The target is a secreted protein, and the sequence shown may be one domain of it. The binder is a small helical protein of 68 residues.

Target sequence: MARRYGWSGILVWLAAFGAVASGPAPGQYSTKQGWGSLQVSDKGGARQFEILTMGANGHSCTLSGTLHGDKAEVSDVVDAPCKLSFEPVAGGFTIAALTQDSCRDYCGMRAHFEGDYLQLPAGCTSAASSRRREAYLRDYRGKRYAEALAGMQAFAGECGEFLTWLDRDRFANDRALTLLRLNRPQECLATLDQTMAGRSRDEASFQAELDQNSTMLPPSDWDAYLPIAKSTWFNRKLCEAAKR

Starting binder sequence: MSEIEDIMRRLGYNKSFFREIERFFGLPINVLLERFIRRYPGLERLSPEELERLFVRFVREEYRRRRR

Folding the sequences together gives this model.
Amino acid sequence: MARRYGWSGILVWLAAFGAVASGPAPGQYSTKQGWGSLQVSDKGGARQFEILTMGANGHSCTLSGTLHGDKAEVSDVVDAPCKLSFEPVAGGFTIAALTQDSCRDYCGMRAHFEGDYLQLPAGCTSAASSRRREAYLRDYRGKRYAEALAGMQAFAGECGEFLTWLDRDRFANDRALTLLRLNRPQECLATLDQTMAGRSRDEASFQAELDQNSTMLPPSDWDAYLPIAKSTWFNRKLCEAAKR
Amino acid sequence: MSEIEDIMRRLGYNKSFFREIERFFGLPINVLLERFIRRYPGLERLSPEELERLFVRFVREEYRRRRR
């Protein structure tokens, strides 16, 4: 009896073996400015990763595979796998390619995945961001505009540095309308001026600006952004009329 | 290597981009790139930057056709 339970001290000694470098815990990670995302999950007893990054003109990186501590391997190639490292930094990890040539196979030529990926605060995950947006829009629709704006400011302060450019412009439209309803049309206009669509006035001038800069939105961004752009142009007209 | 495969390699996109383009336009990538070749003769002589510039313009033209 006592001999079996007296061996717990040996397990404590073996726990000191945890000096091995730890890889990322399960969760959602993002770069600042939202150009890259890392998802870490446990599936079937294995730790999995998924990296998605966006570069210029629709170029991207897409990598996935299995984590083994602070290292990972993408094995679509028999004799030259893409190998990655995850070096701890404050709040997350620096991701680097250990095998440059084989890792480039997962990227368009104008995209990369190396950089710092920070664990998203609990209030900034995809699900939490959606719930927070629903909450402040409920305040807005209930005409509780000061409460809606406070919720927007709290979200931006916590999560703003991790938003993609597209989500940032969607958020700017939400904020601009709320400022208008609070009789702050100059701040509405200043908010809209910070958006990509805010540099144009309609679809024709938006297309002309993209042409001038030799820029293309990939199809999924085009479908997602054009409604945001149309809202930007409509909301600008409302705020310009109100500032009189 | 076919002209289409050469253009895809020289554009330097990953495979997920071309699948996205196919899905979006509802056309096989070889049909779309045949249109591109026909629209802009002489693509084989272009620098990577010139080729990308023409491809970006072509995709924007196709967006306008899809929406109009």

Every structure and every binding outcome here comes from a structure prediction model, not from an experiment, so whether any of these designs really binds is unknown.

In the predicted complex, the binder uses three surfaces. Its first loop (Gly12, Tyr13, Asn14) lies along target residues Asn57 to Ser60 and Cys107 to Met109. Helix 2 sets Phe17, Glu20, Ile21 and Phe24 against the stretch around target Met216, Pro219 and Ser220. Helix 4 runs from Glu52, beside target Arg110, through Val56, Val59 and Arg60 to Tyr63, which meets target Pro219 and Trp222. Each mutant below is compared with the working design, the best predicted binder so far.

### Mutant 1: Glu52 and Arg67

The edits are glutamate 52 to aspartate and arginine 67 to tryptophan. The mutant is a far poorer predicted binder, and the working design stands. Glu52 hydrogen-bonds to target Asn57 and His59 and forms a salt bridge with Arg110; Arg67 only grazes Trp222. The model offers no reliable pose for the mutant, so its new contacts cannot be read. Aspartate keeps the charge but is shorter, and may not reach all three partners.

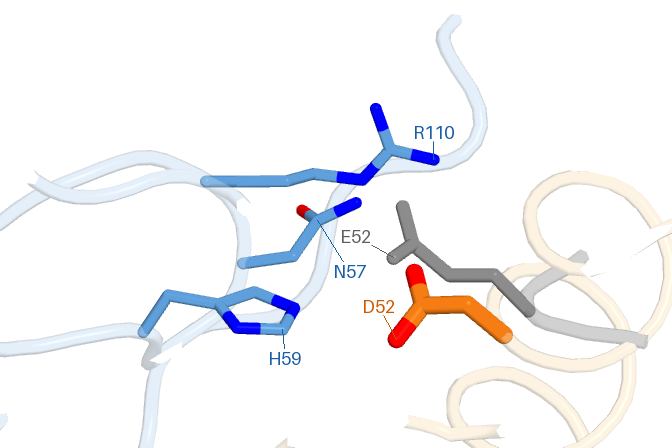
Glutamate 52 to aspartate near target Asn57, His59 and Arg110, with the old side chain gray, the new one orange and target residues blue; the mutant is laid onto the earlier design's pose. Dashes in these pictures mark polar contacts in a single prediction; the discussion ignores those that don't recur across predictions.

### Mutant 2: Glu52 and Tyr63

Here glutamate 52 to aspartate is joined by tyrosine 63 to arginine. By the score this mutant is far inferior, and neither edit is kept. Tyr63 packs on target Pro219 and Trp222 and hydrogen-bonds to the backbone of Leu217. Again no dependable pose emerges. Arginine probably suits this largely nonpolar patch less well than an aromatic ring, though the shortened residue 52 may contribute as much.

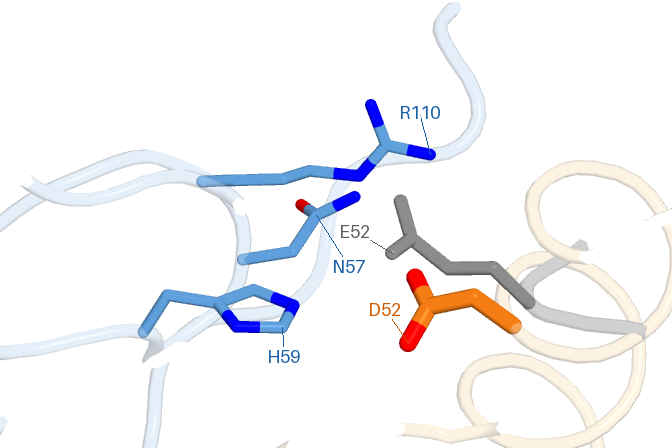
Glutamate 52 to aspartate near target Asn57, His59 and Arg110, with the mutant laid onto the earlier design's pose.

### Mutant 3: Leu11 and Glu52

The edits are leucine 11 to lysine and glutamate 52 to serine. The result is a far poorer predicted binder, so the working design is unchanged. Leu11 makes only slight contact with target His59 and Met109, whereas Glu52 holds Arg110. Serine is short and uncharged, so it cannot replace that salt bridge, a likely part of the loss. The pose itself is too uncertain to interpret.

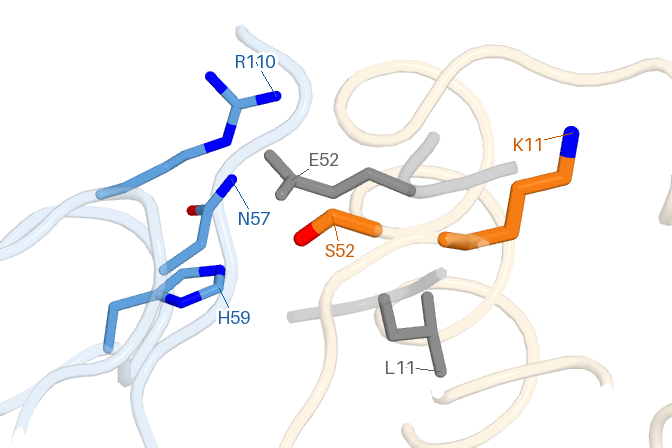
Leucine 11 to lysine and glutamate 52 to serine, with target Asn57, His59 and Arg110 drawn and the mutant laid onto the earlier design's pose.

### Mutant 4: Gly12 and Phe24

Glycine 12 to serine is paired with phenylalanine 24 to arginine. The mutant scores as far inferior and is set aside. Gly12 pairs backbone to backbone with target Met109, while Phe24 packs on Pro219 and Asp223. With no trustworthy pose, the two effects cannot be separated. One plausible reason is that a charged side chain is a poor substitute for phenylalanine against the proline.

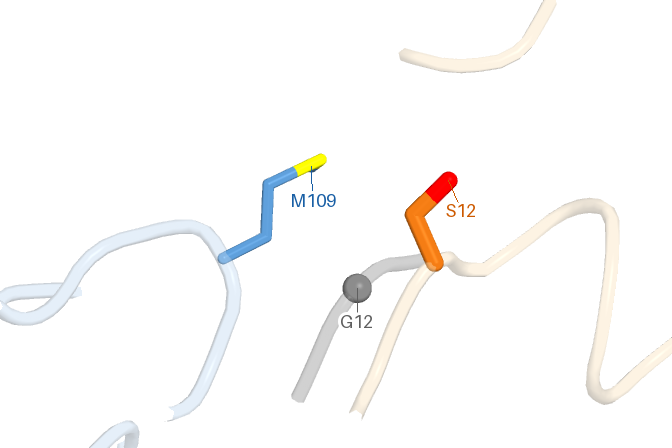
Glycine 12 to serine near target Met109.

### Mutant 5: Ile21 and Arg53

The edits are isoleucine 21 to leucine and arginine 53 to alanine. This mutant is a better predicted binder, and both edits enter the working design. Residue 21 packs on target Pro219 before and after, and residue 53 lies at the margin near Ser214 in both. The listed contacts do not explain the gain; they show only that leucine is compatible with the proline.

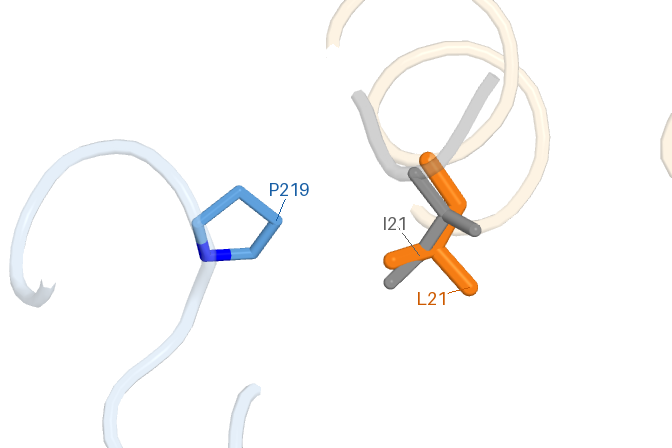
Isoleucine 21 to leucine near target Pro219.

### Mutant 6: Glu20 and Phe24

Glutamate 20 to arginine comes with phenylalanine 24 to arginine. It is a far poorer predicted binder, and the working design stays. Glu20 had hydrogen-bonded to target Ser220, side chain and backbone, and packed on Pro219; Arg20 merely skims Gly58 and Ser60. Arg24 still packs on Pro219 and Asp223 and adds a salt bridge to Asp223, but binder Arg66 loses its own. The new charge pair therefore seems to replace an old one, while the contacts to Ser220 vanish.

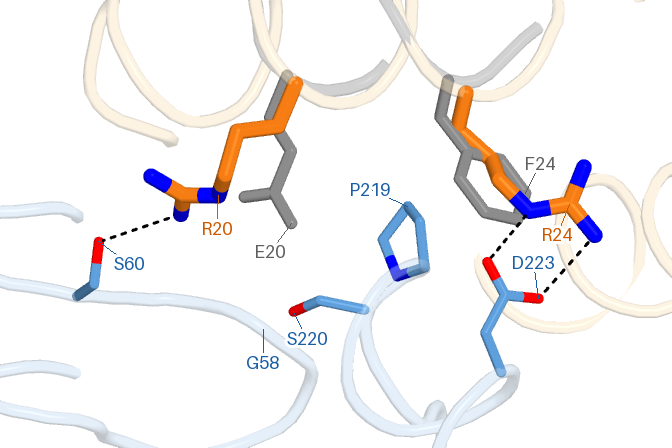
Glutamate 20 to arginine and phenylalanine 24 to arginine, with target Gly58, Ser60, Pro219, Ser220 and Asp223 drawn.

### Mutant 7: Tyr13 and Tyr63

The edits are tyrosine 13 to phenylalanine and tyrosine 63 to arginine. By the score the mutant is far inferior, and it is not carried forward. Phe13 still packs on target Gly58 and His59 but, lacking the hydroxyl, loses the hydrogen bond to the backbone of Asn57. Arg63 keeps Trp222 yet gives up Pro219 and the bond to Leu217. Packing by Glu20, Phe24 and Val56 also thins, while Arg60 gains contact with Gln207. The pair's effects remain entangled.

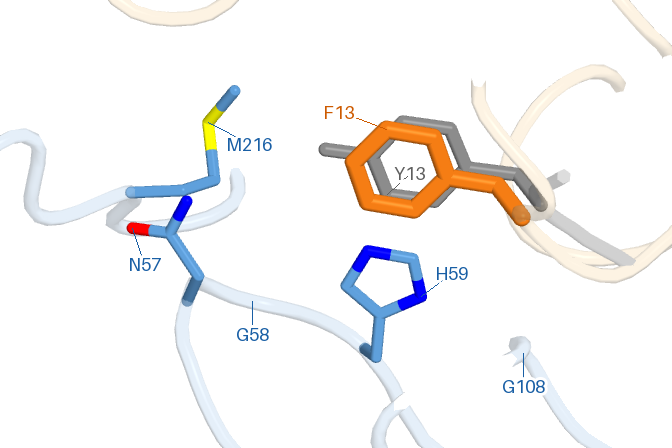
Tyrosine 13 to phenylalanine, with target Asn57, Gly58, His59, Gly108 and Met216 drawn.

### Mutant 8: Glu52, Val56 and Arg57

Three edits come together: glutamate 52 to tyrosine, valine 56 to serine and arginine 57 to histidine. The mutant is a poorer predicted binder, and the working design is retained. Tyr52 packs on target Asn57, His59 and Arg110 and hydrogen-bonds to the latter two; His57 gains contact with Asp211, and binder Glu49 now pairs with Arg110. Against this, Ser56 keeps only Met216, losing Asn57 and Thr215. Serine's smaller, more polar side chain may account for part of the decline.

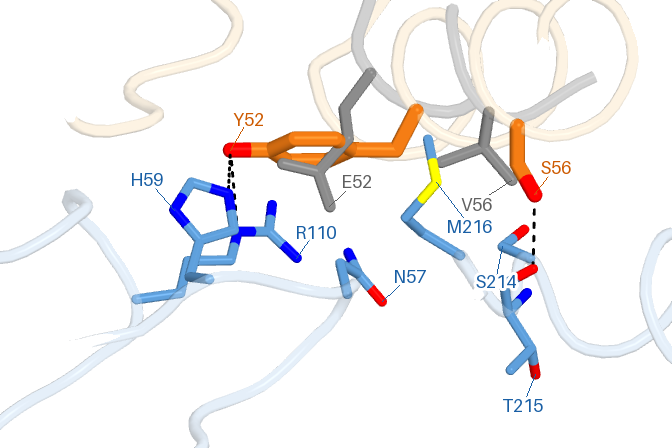
Glutamate 52 to tyrosine and valine 56 to serine, with target Asn57, His59, Arg110, Ser214, Thr215 and Met216 drawn.

### Mutant 9: Glu20 and Arg57

Glutamate 20 to methionine is combined with arginine 57 to tyrosine. This is a far poorer predicted binder, and both edits are dropped. Arg57 has only a marginal contact with target Asp211, but Glu20 hydrogen-bonds to Ser220. Methionine cannot supply an equivalent side-chain hydrogen bond, which plausibly hurts. No settled pose is available to test that reading.

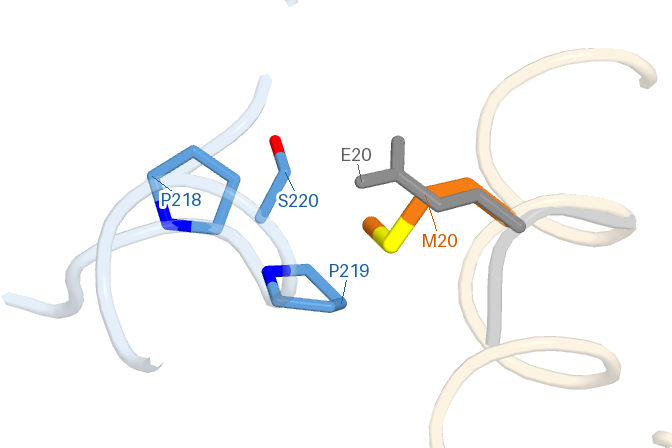
Glutamate 20 to methionine near target Pro218, Pro219 and Ser220, with the mutant laid onto the earlier design's pose.

### Mutant 10: Asn14 and Arg67

The edits are asparagine 14 to leucine and arginine 67 to glutamate. The score puts the mutant far below the working design, which does not change. Asn14 hydrogen-bonds to the backbone of target Ser60, something leucine's hydrocarbon side chain cannot do. Arg67 sits near the like-charged target Lys230, so glutamate might have been expected to ease that clash. The model's pose is too unsure to show whether it does.

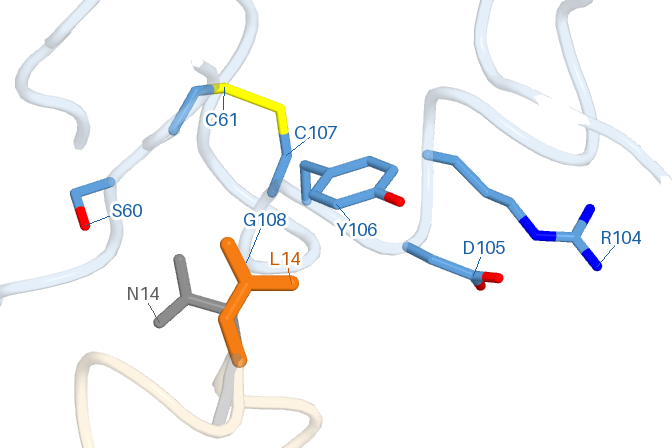
Asparagine 14 to leucine, with target Ser60, Cys61, Arg104, Asp105, Tyr106, Cys107 and Gly108 drawn and the mutant laid onto the earlier design's pose.

### Mutant 11: Val59 and Arg60

Valine 59 to alanine is made with arginine 60 to isoleucine. The mutant is far inferior by the score and is discarded. Val59 packs on target Met216; Arg60 forms a salt bridge with Asp211 and hydrogen-bonds to the backbone of Thr215. Isoleucine has no charge to offer Asp211, and alanine offers less surface to the methionine. Either loss could matter, and the prediction yields no firm pose.

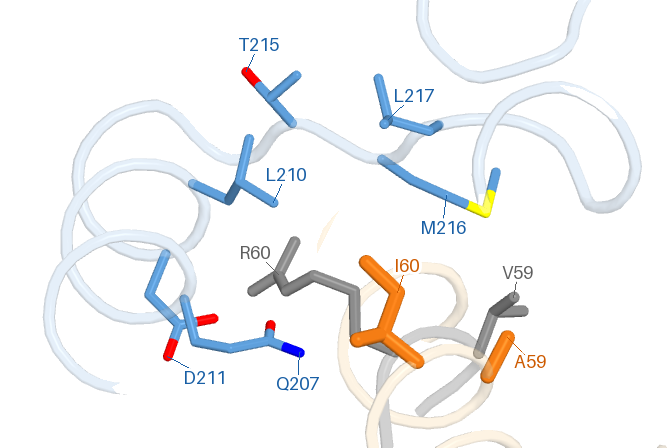
Valine 59 to alanine and arginine 60 to isoleucine, with target Gln207, Leu210, Asp211, Thr215, Met216 and Leu217 drawn and the mutant laid onto the earlier design's pose.

### Mutant 12: Asn14 and Phe24

The edits are asparagine 14 to histidine and phenylalanine 24 to leucine. Together they make a far poorer predicted binder, leaving the working design as it was. Asn14 bonds to the backbone of target Ser60, and Phe24 packs on Pro219 and Asp223. Histidine is polar but bulkier than asparagine, so it may fit poorly in the loop; leucine lacks phenylalanine's ring. Without a credible pose, neither can be singled out.

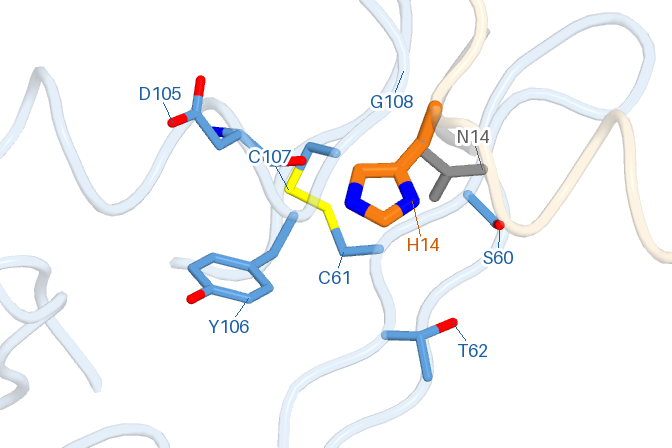
Asparagine 14 to histidine, with target Ser60, Cys61, Thr62, Asp105, Tyr106, Cys107 and Gly108 drawn and the mutant laid onto the earlier design's pose.

### Mutant 13: Met8, Lys15 and Tyr63

Methionine 8 to arginine, lysine 15 to arginine and tyrosine 63 to methionine are made together. The mutant is a better predicted binder, and all three edits are carried forward. Residues 8 and 15 have no lasting target contact before or after. Met63 loses the hydrogen bond to Leu217 but still packs on target Pro219 and Trp222, as its nonpolar side chain would allow. Nearby, Phe17 gains Pro218, Val56 gains Ser214 and Arg60 bonds to the backbone of Gln207, while Phe24 and Arg66 lose contact with Asp223. Which edit brings the gain is unresolved.

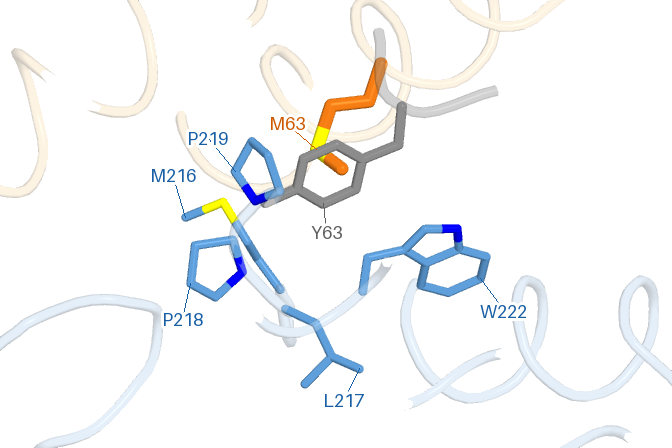
Tyrosine 63 to methionine, with target Met216, Leu217, Pro218, Pro219 and Trp222 drawn.

### Mutant 14: Gly12, Tyr13 and Leu21

The edits are glycine 12 to arginine, tyrosine 13 to proline and leucine 21 to valine. The mutant is a far poorer predicted binder, and none is adopted. Gly12 and Tyr13 anchor the loop to target Met109 and Asn57, and Leu21 packs on Pro219. Proline removes both the aromatic ring and the hydroxyl of Tyr13, a probable cost. No convincing pose is returned, so the shares are unknown.

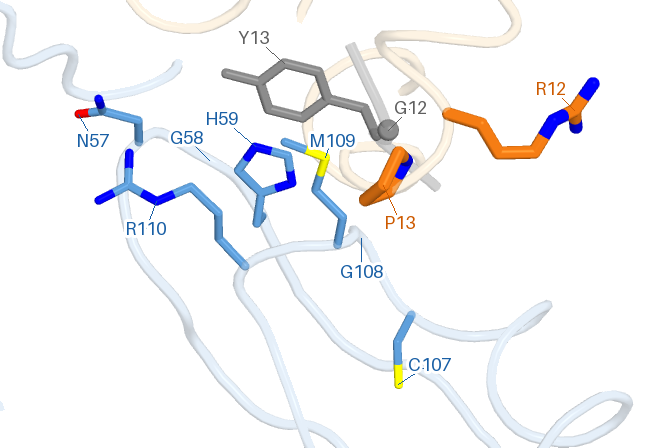
Glycine 12 to arginine and tyrosine 13 to proline, with target Asn57, Gly58, His59, Cys107, Gly108, Met109 and Arg110 drawn and the mutant laid onto the earlier design's pose.

### Mutant 15: Glu49 and Glu52

Glutamate 49 to aspartate accompanies glutamate 52 to glutamine. This mutant is superior by the score, and both edits join the working design. Asp49 forms a salt bridge with target Arg110, where Glu49 had no steady contact. Gln52 gives up its charge and the bond to Asn57, but still hydrogen-bonds to His59 and packs on Arg110. The charge pairing thus appears to move from residue 52 to 49, with glutamine preserving the longer side chain.

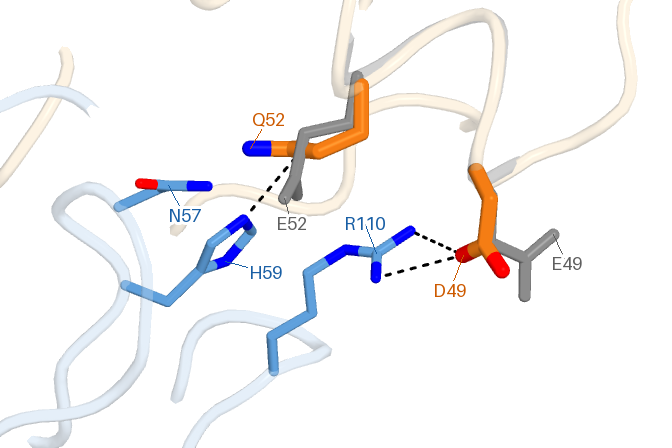
Glutamate 49 to aspartate and glutamate 52 to glutamine near target Asn57, His59 and Arg110.

### Mutant 16: Asn14 and Glu20

The edits are asparagine 14 to histidine and glutamate 20 to arginine. The mutant is far inferior by the score, and the working design holds. Asn14 hydrogen-bonds to target Ser60 and packs on Cys107; Glu20 hydrogen-bonds to Ser220. Both replacements are larger, and arginine also reverses the charge, so these close polar contacts are likely disturbed. The pose is too poorly defined to confirm it.

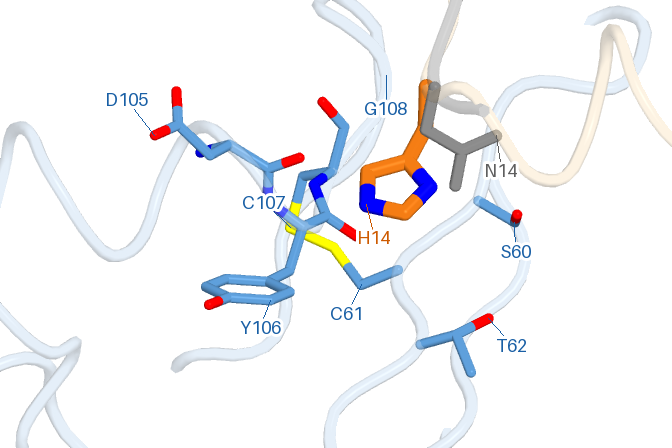
Asparagine 14 to histidine, with target Ser60, Cys61, Thr62, Asp105, Tyr106, Cys107 and Gly108 drawn and the mutant laid onto the earlier design's pose.

### Mutant 17: Phe17, Glu20 and Phe24

Phenylalanine 17 to lysine, glutamate 20 to asparagine and phenylalanine 24 to tyrosine are combined. The mutant is a far poorer predicted binder, and its edits are rejected. Phe17 packs on target Gly58, Met216 and Pro218, a setting where lysine's charge is probably unwelcome. Asparagine is shorter than glutamate, and tyrosine adds a hydroxyl at 24. The model commits to no pose, so the blame cannot be divided.

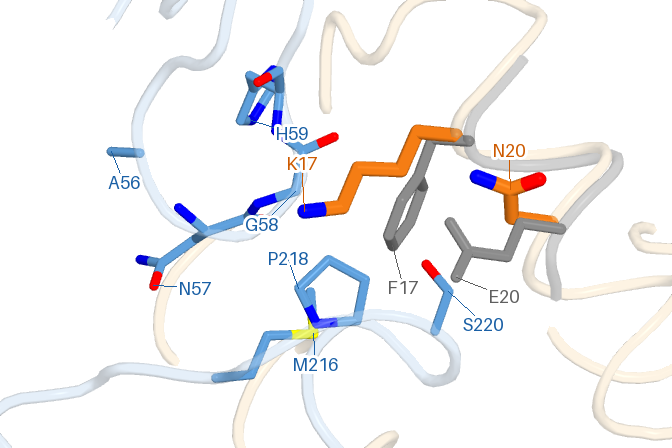
Phenylalanine 17 to lysine and glutamate 20 to asparagine, with target Ala56, Asn57, Gly58, His59, Met216, Pro218 and Ser220 drawn and the mutant laid onto the earlier design's pose.

### The final design

The best predicted binder is the working design as mutant 15 leaves it. It carries seven edits and is far superior to the starting design by the score.

Final binder sequence: MSEIEDIRRRLGYNRSFFRELERFFGLPINVLLERFIRRYPGLERLSPDELQALFVRFVREEMRRRRR

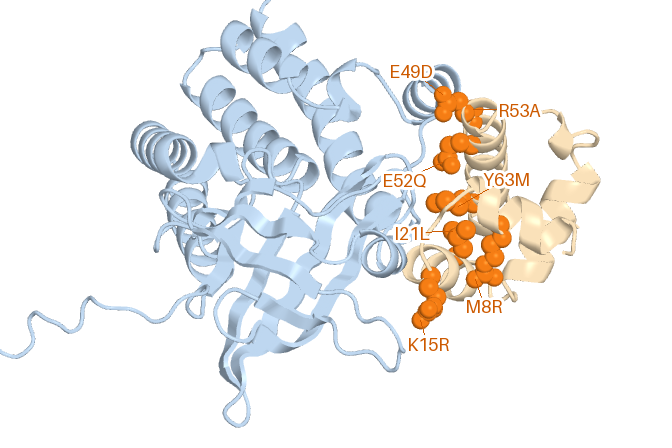
The whole final complex, with the target pale blue, the binder pale orange and the side chains that differ from the start shown as orange spheres.

### What this target wants from a binder

The predictions favor keeping the first loop intact: Gly12 against target Met109, Tyr13 with its ring on Gly58 and His59 and its hydroxyl near Asn57, and a compact polar Asn14 at Ser60. Every mutant altering this loop fares far worse, though always with other edits present.

On helix 2, they favor aromatic Phe17 and Phe24 beside the Met216 to Pro219 stretch, and Glu20 at Ser220. All replacements tried there belong to far poorer mutants. Leucine at 21 is well tolerated against Pro219.

On helix 4, Arg110 calls for a negative partner. Asp49 with Gln52 is the favored arrangement; shortening residue 52 to aspartate or serine accompanies heavy losses. Nonpolar side chains suit 56 and 59, near Met216, and 63, where methionine is accepted and arginine is not, against Pro219 and Trp222. Arginines at 60, 64 and 67 answer Asp211 and Asp223 in the final model.

What to avoid, then, is charge placed on the proline and methionine surface, and bulk in the loop. Because every mutant combines edits, these remain inferences about positions, not proven effects of single residues.